Scientist: This site on an Rrf2 family transcriptional regulator from Christensenella mixes greasy helical surfaces with charged side chains and loops. How does a minibinder cover the grease without burying an unpartnered charge?

The target sequence is MKLQLATDYAIRILCYLHEHNNRLTTAADLSKELGITYLYFMKISGYLKQSGLLKSVQGCNGGYQLAKTAENISLYDVVKVIEGDITLNRCLEEDRFCSRDATEQCSMHRFLKNLQQELISKLDTLNISQLCEQY

The starting binder is SSEELEINLIAYREAMKNLDDDGARRALKSIKKILKEGGKEAFKELAKVMIENKVPIITKIFIVMFLMEDSDEEELKYLKELYKEVDKANQ

Computed backbone of the complex, before any changes:
Amino acid sequence: MKLQLATDYAIRILCYLHEHNNRLTTAADLSKELGITYLYFMKISGYLKQSGLLKSVQGCNGGYQLAKTAENISLYDVVKVIEGDITLNRCLEEDRFCSRDATEQCSMHRFLKNLQQELISKLDTLNISQLCEQY
Amino acid sequence: SSEELEINLIAYREAMKNLDDDGARRALKSIKKILKEGGKEAFKELAKVMIENKVPIITKIFIVMFLMEDSDEEELKYLKELYKEVDKANQ
Repeated sequence: MKLQLATDYAIRILCYLHEHNNRLTTAADLSKELGITYLYFMKISGYLKQSGLLKSVQGCNGGYQLAKTAENISLYDVVKVIEGDITLNRCLEEDRFCSRDATEQCSMHRFLKNLQQELISKLDTLNISQLCEQY
Repeated sequence: SSEELEINLIAYREAMKNLDDDGARRALKSIKKILKEGGKEAFKELAKVMIENKVPIITKIFIVMFLMEDSDEEELKYLKELYKEVDKANQ
């Protein structure tokens, strides 16, 4: 759940910058506009910077801006940055359950994997520019 | 019931807006309980409620991901059908 919150606000940060022509915007202004604490903004922006989706300029005239165009940032890129690889239960986290063809859970594992792939595919086909219209 | 599903969907979305992780988790757990008790028809009702409330696709995906946890094979089948329905309507 906390990762879903972080992902949602990561999208809001990226959308805000896109909708304001990627103008350098301070952490104080972004946290104010998004209605979140400065510390929470710094946490989310840290993930986005480390991954190359966001960049910052130091100094009194500094701020934040998109490192890539919104059209080139998929929702999967954002989810992956915040949550890592999407893992929907422990069986999918550890390939060794399915590397044993004798497990009674292999049909369940395949079904979960198929659903996960559908969700990942959808996330990968959507970008920040498209999503901003929904926010 | 579809009324109860809608109430919890609205509660989830309000909790997310307010950074209320515990509230969001409680709302989703309530939805999961309703689905376990109501079976296939409850999943169909949830899909209808999501469409009627114009739930954004990312929110639908978050909810589906939560509902996949601890689901049995039949519940996962219903959940996949739910996702296909709400994804199709999103276009």

Colleague: All the structures and binding effects here are computed predictions, not measurements. Each mutant alters the binder and is compared with the baseline, the best design so far.

Scientist: Take M65→I with E69→R, both in helix 4. M65 rests on target L88, which E69 only grazes.

Colleague: Predicted binding is reduced. I65 keeps that contact, and R69 merely brushes the target's loop. Binder D21 loses target M1 and K2, so the cost may lie away from the mutations.

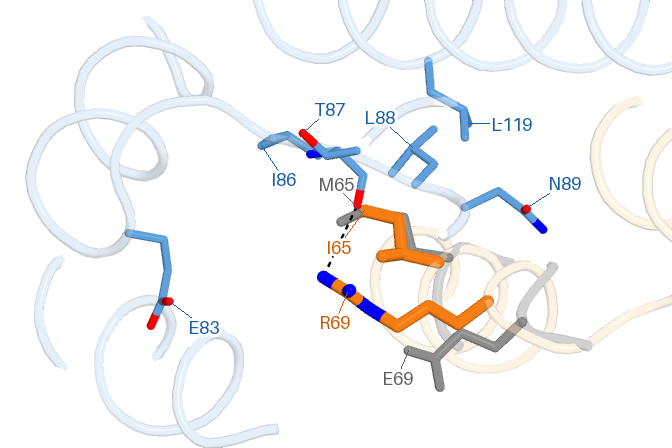
M65→I and E69→R near target I86, L88 and N89, with old side chains gray, new ones orange and target residues blue. These views use one predicted model apiece and draw its polar contacts as dashes; the text counts only contacts that most of the models share.

Scientist: What about P56→A and F62→W? Loop residue P56 skims target Q134; F62, in helix 4, lies against target Q4 and T7, its backbone hydrogen-bonding to Q4.

Colleague: The pair is predicted to be harmful. Both positions keep their contacts, while binder I58 trades target Y135 for L75. That offers no clear explanation.

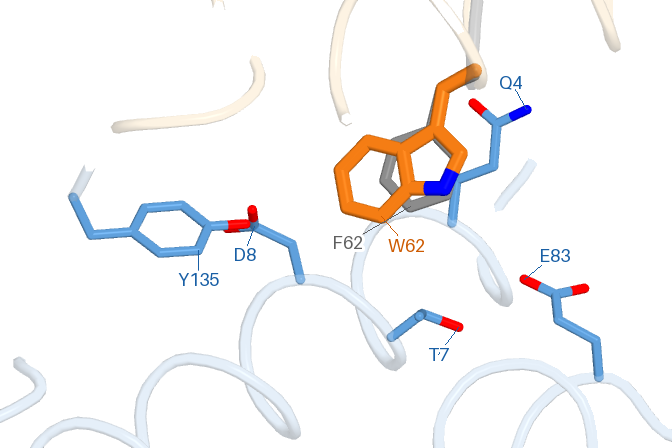
F62→W beside target Q4, T7 and D8.

Scientist: And D21→L with F62→N? D21, in helix 2, touches target M1, K2 and L5, and hydrogen-bonds to K2's backbone.

Colleague: Predicted binding is sharply reduced, and no reliable bound structure emerges. Leucine cannot make that side-chain hydrogen bond, and asparagine gives up the ring's packing surface. Either could matter.

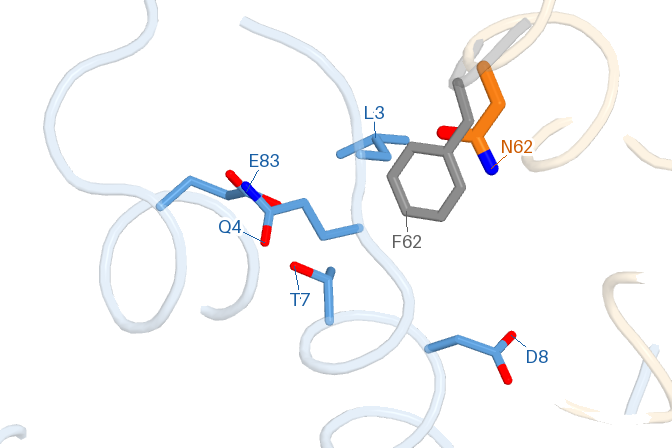
F62→N near target Q4, T7 and D8.

Scientist: Consider L19→G and M68→F. Loop residue L19 contacts target L5, Y9, I36 and Y40; M68, in helix 4, meets target L88 and L115.

Colleague: Predicted binding is improved, and this becomes the baseline. G19 gives up most contact, but F68 adds target N89, Q116 and L119, with a backbone hydrogen bond to N89. Binder M16 and R25 also gain hydrogen bonds, while D21 loses one. The ring plausibly covers the leucine patch better, though glycine may help by letting its neighbours resettle.

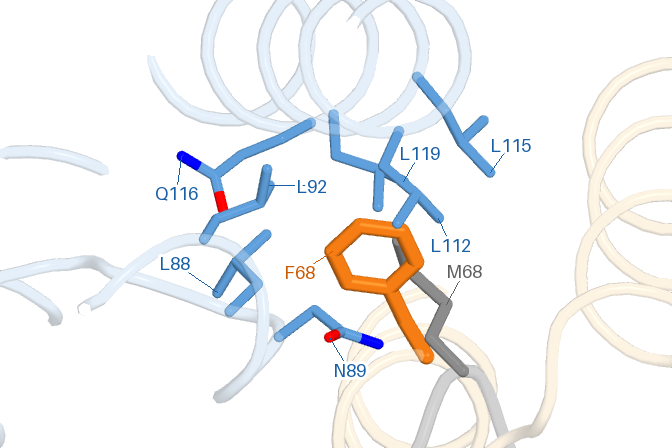
M68→F among target L88, N89, L115, Q116 and L119.

Scientist: From there, K17→R and E73→T? K17, in helix 1, hardly reaches target R12; E73, in helix 5, leans on target M108.

Colleague: They are predicted to be very harmful. T73 has no stable contact, the binder shifts, and its V64 and F68 lose packing. Threonine may be too short, and it favors helices less than glutamate.

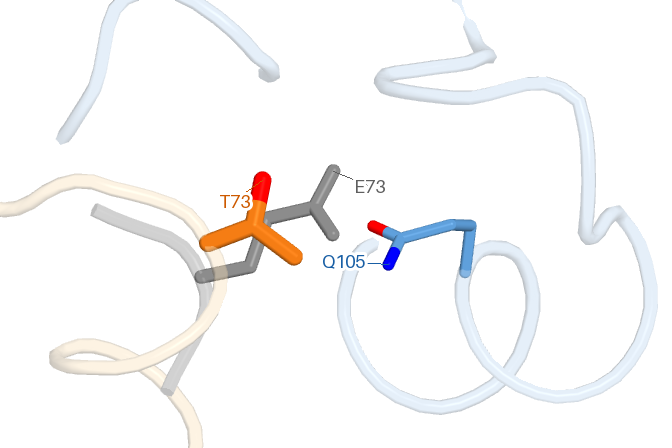
E73→T near target Q105, with the old binder laid onto the new pose.

Scientist: How about V64→K in helix 4 and L76→F in helix 5? The originals sit against target L119 and L112, respectively.

Colleague: Predicted binding is greatly reduced, leaving the binder's placement uncertain. Lysine would bring charge to a greasy spot, and phenylalanine may fit poorly where leucine sat.

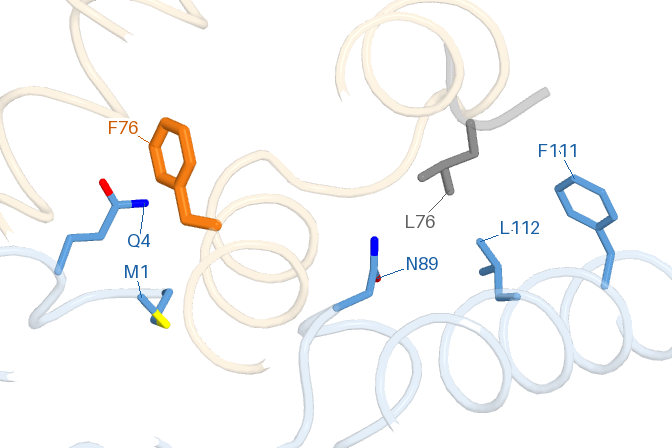
L76→F near target F111 and L112, laid onto the baseline's pose.

Scientist: Suppose I61→M accompanies L76→D. I61, in helix 4, lightly touches target L75, K122, L123 and L126.

Colleague: That is predicted to be severely harmful, with no dependable docking. Burying aspartate against target L112 would cost its hydration, though methionine's share is unknown.

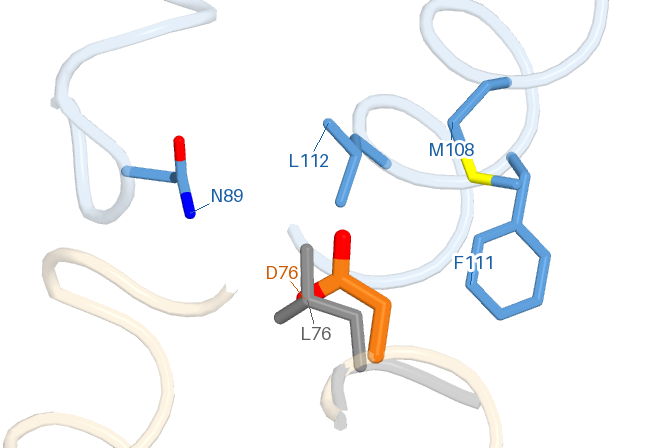
L76→D near target M108, F111 and L112, laid onto the baseline's pose.

Scientist: Then K17→Y with L76→R, at the positions facing target R12 and L112?

Colleague: Predicted binding is much reduced, and the model cannot settle on a complex. Arginine probably suits this nonpolar patch poorly too, but tyrosine may contribute.

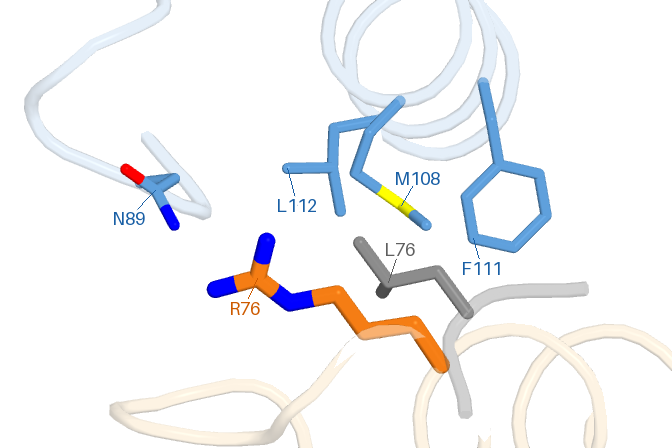
L76→R beside target M108, F111 and L112.

Scientist: What of M65→L and Y83→Q? M65 now contacts target M1, L88 and L123; Y83, in helix 5, covers target L119.

Colleague: This mutant is predicted to be very harmful and lacks a trustworthy bound arrangement. Glutamine removes an aromatic face, and branched leucine may not follow methionine's flexible path.

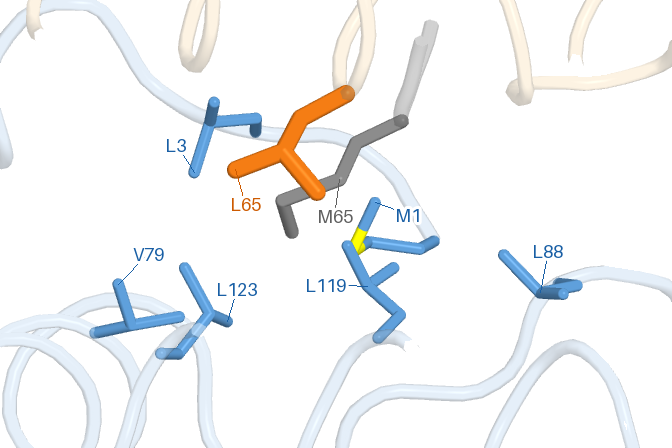
M65→L among target M1, L88 and L123.

Scientist: Take L76→M and D87→E, both in helix 5. L76 meets target L112, and D87 forms a salt bridge with target K122.

Colleague: Although both preserve the chemistry, predicted binding is heavily reduced, with no convincing complex. Side-chain shape or length may matter at either position.

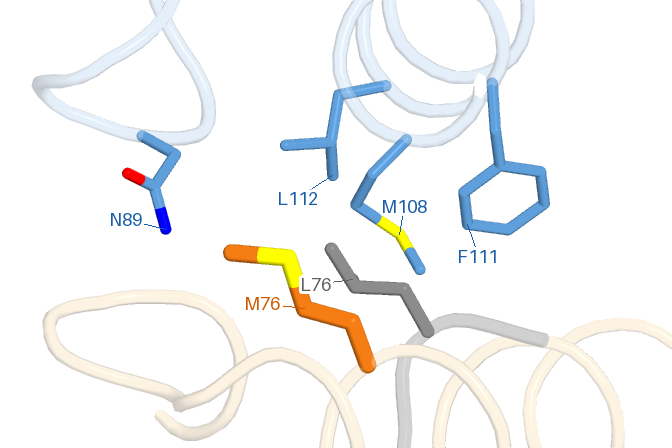
L76→M near target M108, F111 and L112.

Scientist: And exchanging the residues that face target L119 and L112, with V64→L and L76→V?

Colleague: The swap is predicted to be strongly harmful. V76 touches target F111 and L112, but L64 finds no lasting partner, and binder I57 loses target K122. Despite new contacts elsewhere, the helices may seat less well.

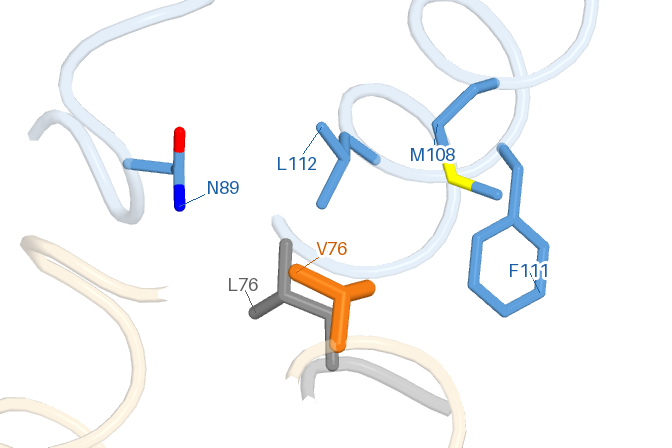
L76→V beside target F111 and L112.

Scientist: What about M16→K with I61→Y? M16, in helix 1, lies on target Q4, L5 and D8, its backbone bonding to target R12. I61 has only glancing contacts.

Colleague: Predicted binding is drastically reduced, and the docking is unresolved. Lysine may cover target L5 poorly, or tyrosine may disturb packing around helix 4.

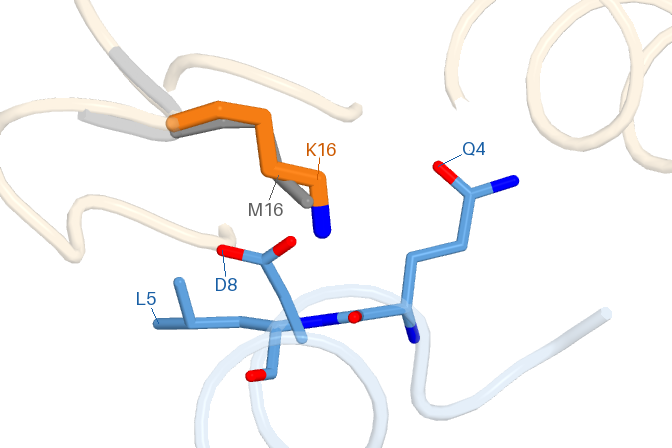
M16→K near target Q4, L5 and D8, laid onto the baseline's pose.

Scientist: Consider Y12→N with F62→W. Y12, in helix 1, hydrogen-bonds to target Q4. So does F62's backbone, while the residue now packs against target M1, Q4, T7 and D8.

Colleague: The combination is predicted to be very harmful. W62 keeps the packing, but both hydrogen bonds disappear. Asparagine is probably too short to replace tyrosine, though tryptophan also appeared in an earlier setback.

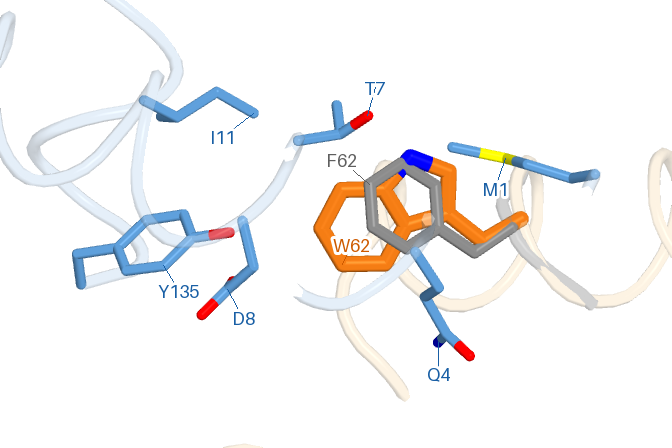
F62→W among target M1, Q4, T7 and D8.

Scientist: How do F66→L and E69→Q fare? F66, in helix 4, grazes target M1 and Q4. E69 now hydrogen-bonds to the backbones of target M1 and L88, and packs against L88.

Colleague: Predicted binding is steeply reduced, with no credible placement. Glutamate's charge may suit the target's amino terminus, or F66 may support the binder's own fold.

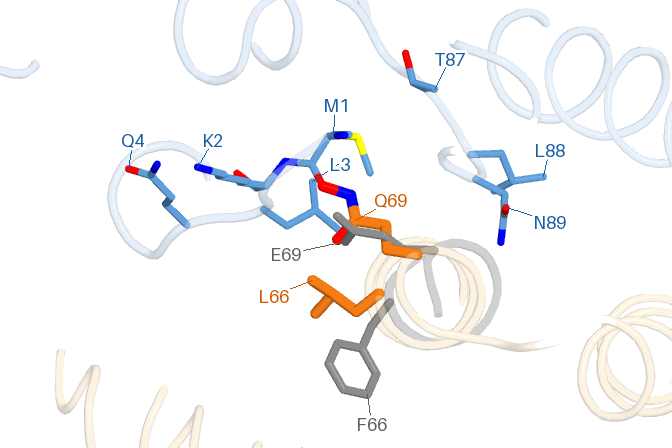
E69→Q and F66→L near target M1, Q4 and L88.

Scientist: And D21→Y with E73→W, where the originals touch target L5 and M108, respectively?

Colleague: They are predicted to be highly harmful. Yet Y21 adds target D8 and Y9, and W73 adds target C91, F97 and Q105. Binder M16 and R25 lose their hydrogen bonds, so the bulky rings may gain contact at the expense of overall fit.

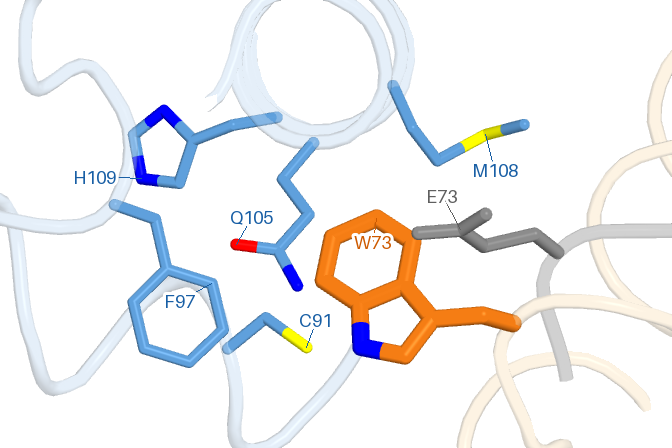
E73→W among target C91, F97, Q105 and M108.

Scientist: What about D70→Q and Y83→F? D70, in helix 4, has no persistent target contact; Y83 lies on target L119.

Colleague: This pair is predicted to be helpful and joins the baseline. F83 spans target E118, L119 and K122, perhaps settling closer without the hydroxyl. Q70 still has no steady partner, but binder S71 gains a backbone hydrogen bond to target R90 as F68 releases target N89. Either mutation could be responsible.

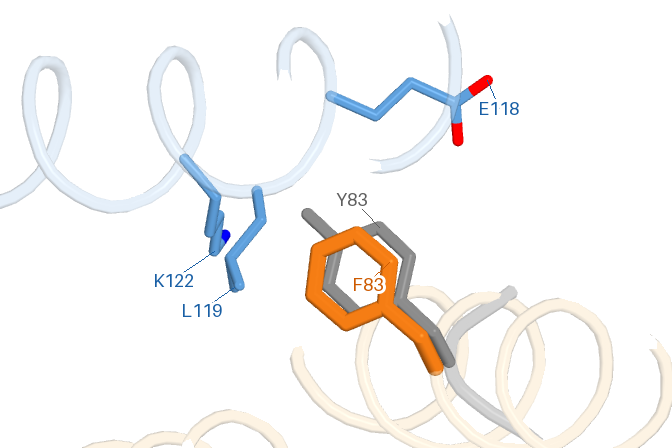
Y83→F beside target E118, L119 and K122.

Scientist: Take G19→Q with R25→D. G19 skims target L5 and Y9; R25, in helix 2, hydrogen-bonds to the backbone of target K2.

Colleague: Predicted binding is reduced, so the baseline stays. Q19 reaches target Y9 and I36 and bonds to G35's backbone, but D25 loses contact, and binder M16 loses its bond to target R12. Aspartate cannot donate arginine's hydrogen bond, which may outweigh the gains.

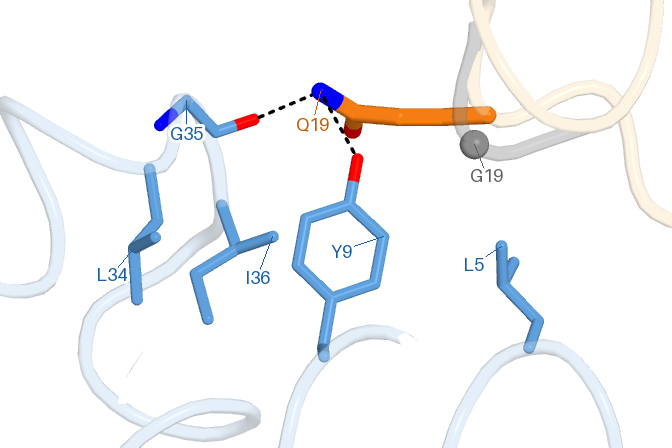
G19→Q near target Y9, G35 and I36.

Scientist: Which design comes out best, then?

Colleague: The one carrying L19→G, M68→F, D70→Q and Y83→F. Its predicted binding is greatly improved over the start, and the modelled interface is confident.

Its sequence is SSEELEINLIAYREAMKNGDDDGARRALKSIKKILKEGGKEAFKELAKVMIENKVPIITKIFIVMFLFEQSDEEELKYLKELFKEVDKANQ

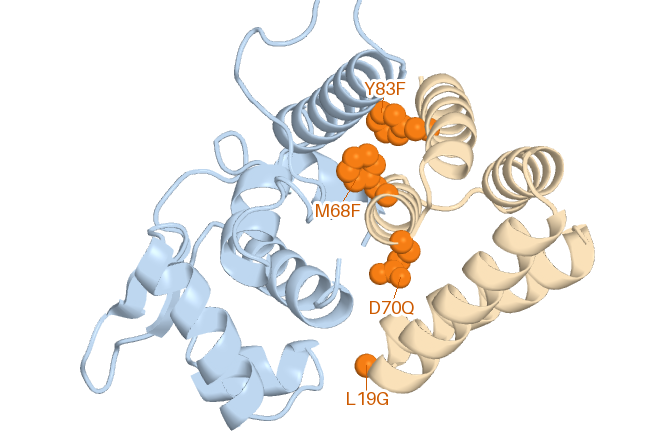
The whole final complex, with the target pale blue, the binder pale orange and side chains that differ from the start as orange spheres.

Scientist: So what does this target want from a binder?

Colleague: The predictions favor closely fitted nonpolar side chains on helices 4 and 5: phenylalanine at 68 and 83 over the target's L115 and L119 region, V64 on target L119, and L76 on target L112. Binder M16, F62 and M65 cover the target's amino-terminal stretch, while I57 and I58 rest near its other end.

Polar groups are favored where they find partners: binder Y12 with target Q4, R25 and E69 with the target's backbone, and K80 and D87 with target E118 and K122. Position 19 can stay small.

The predictions discourage charge on the greasy patches, bulk added merely for contact, and even similar replacements at 62, 65 and 76. Since the mutations all come in pairs, each single-position preference remains an inference.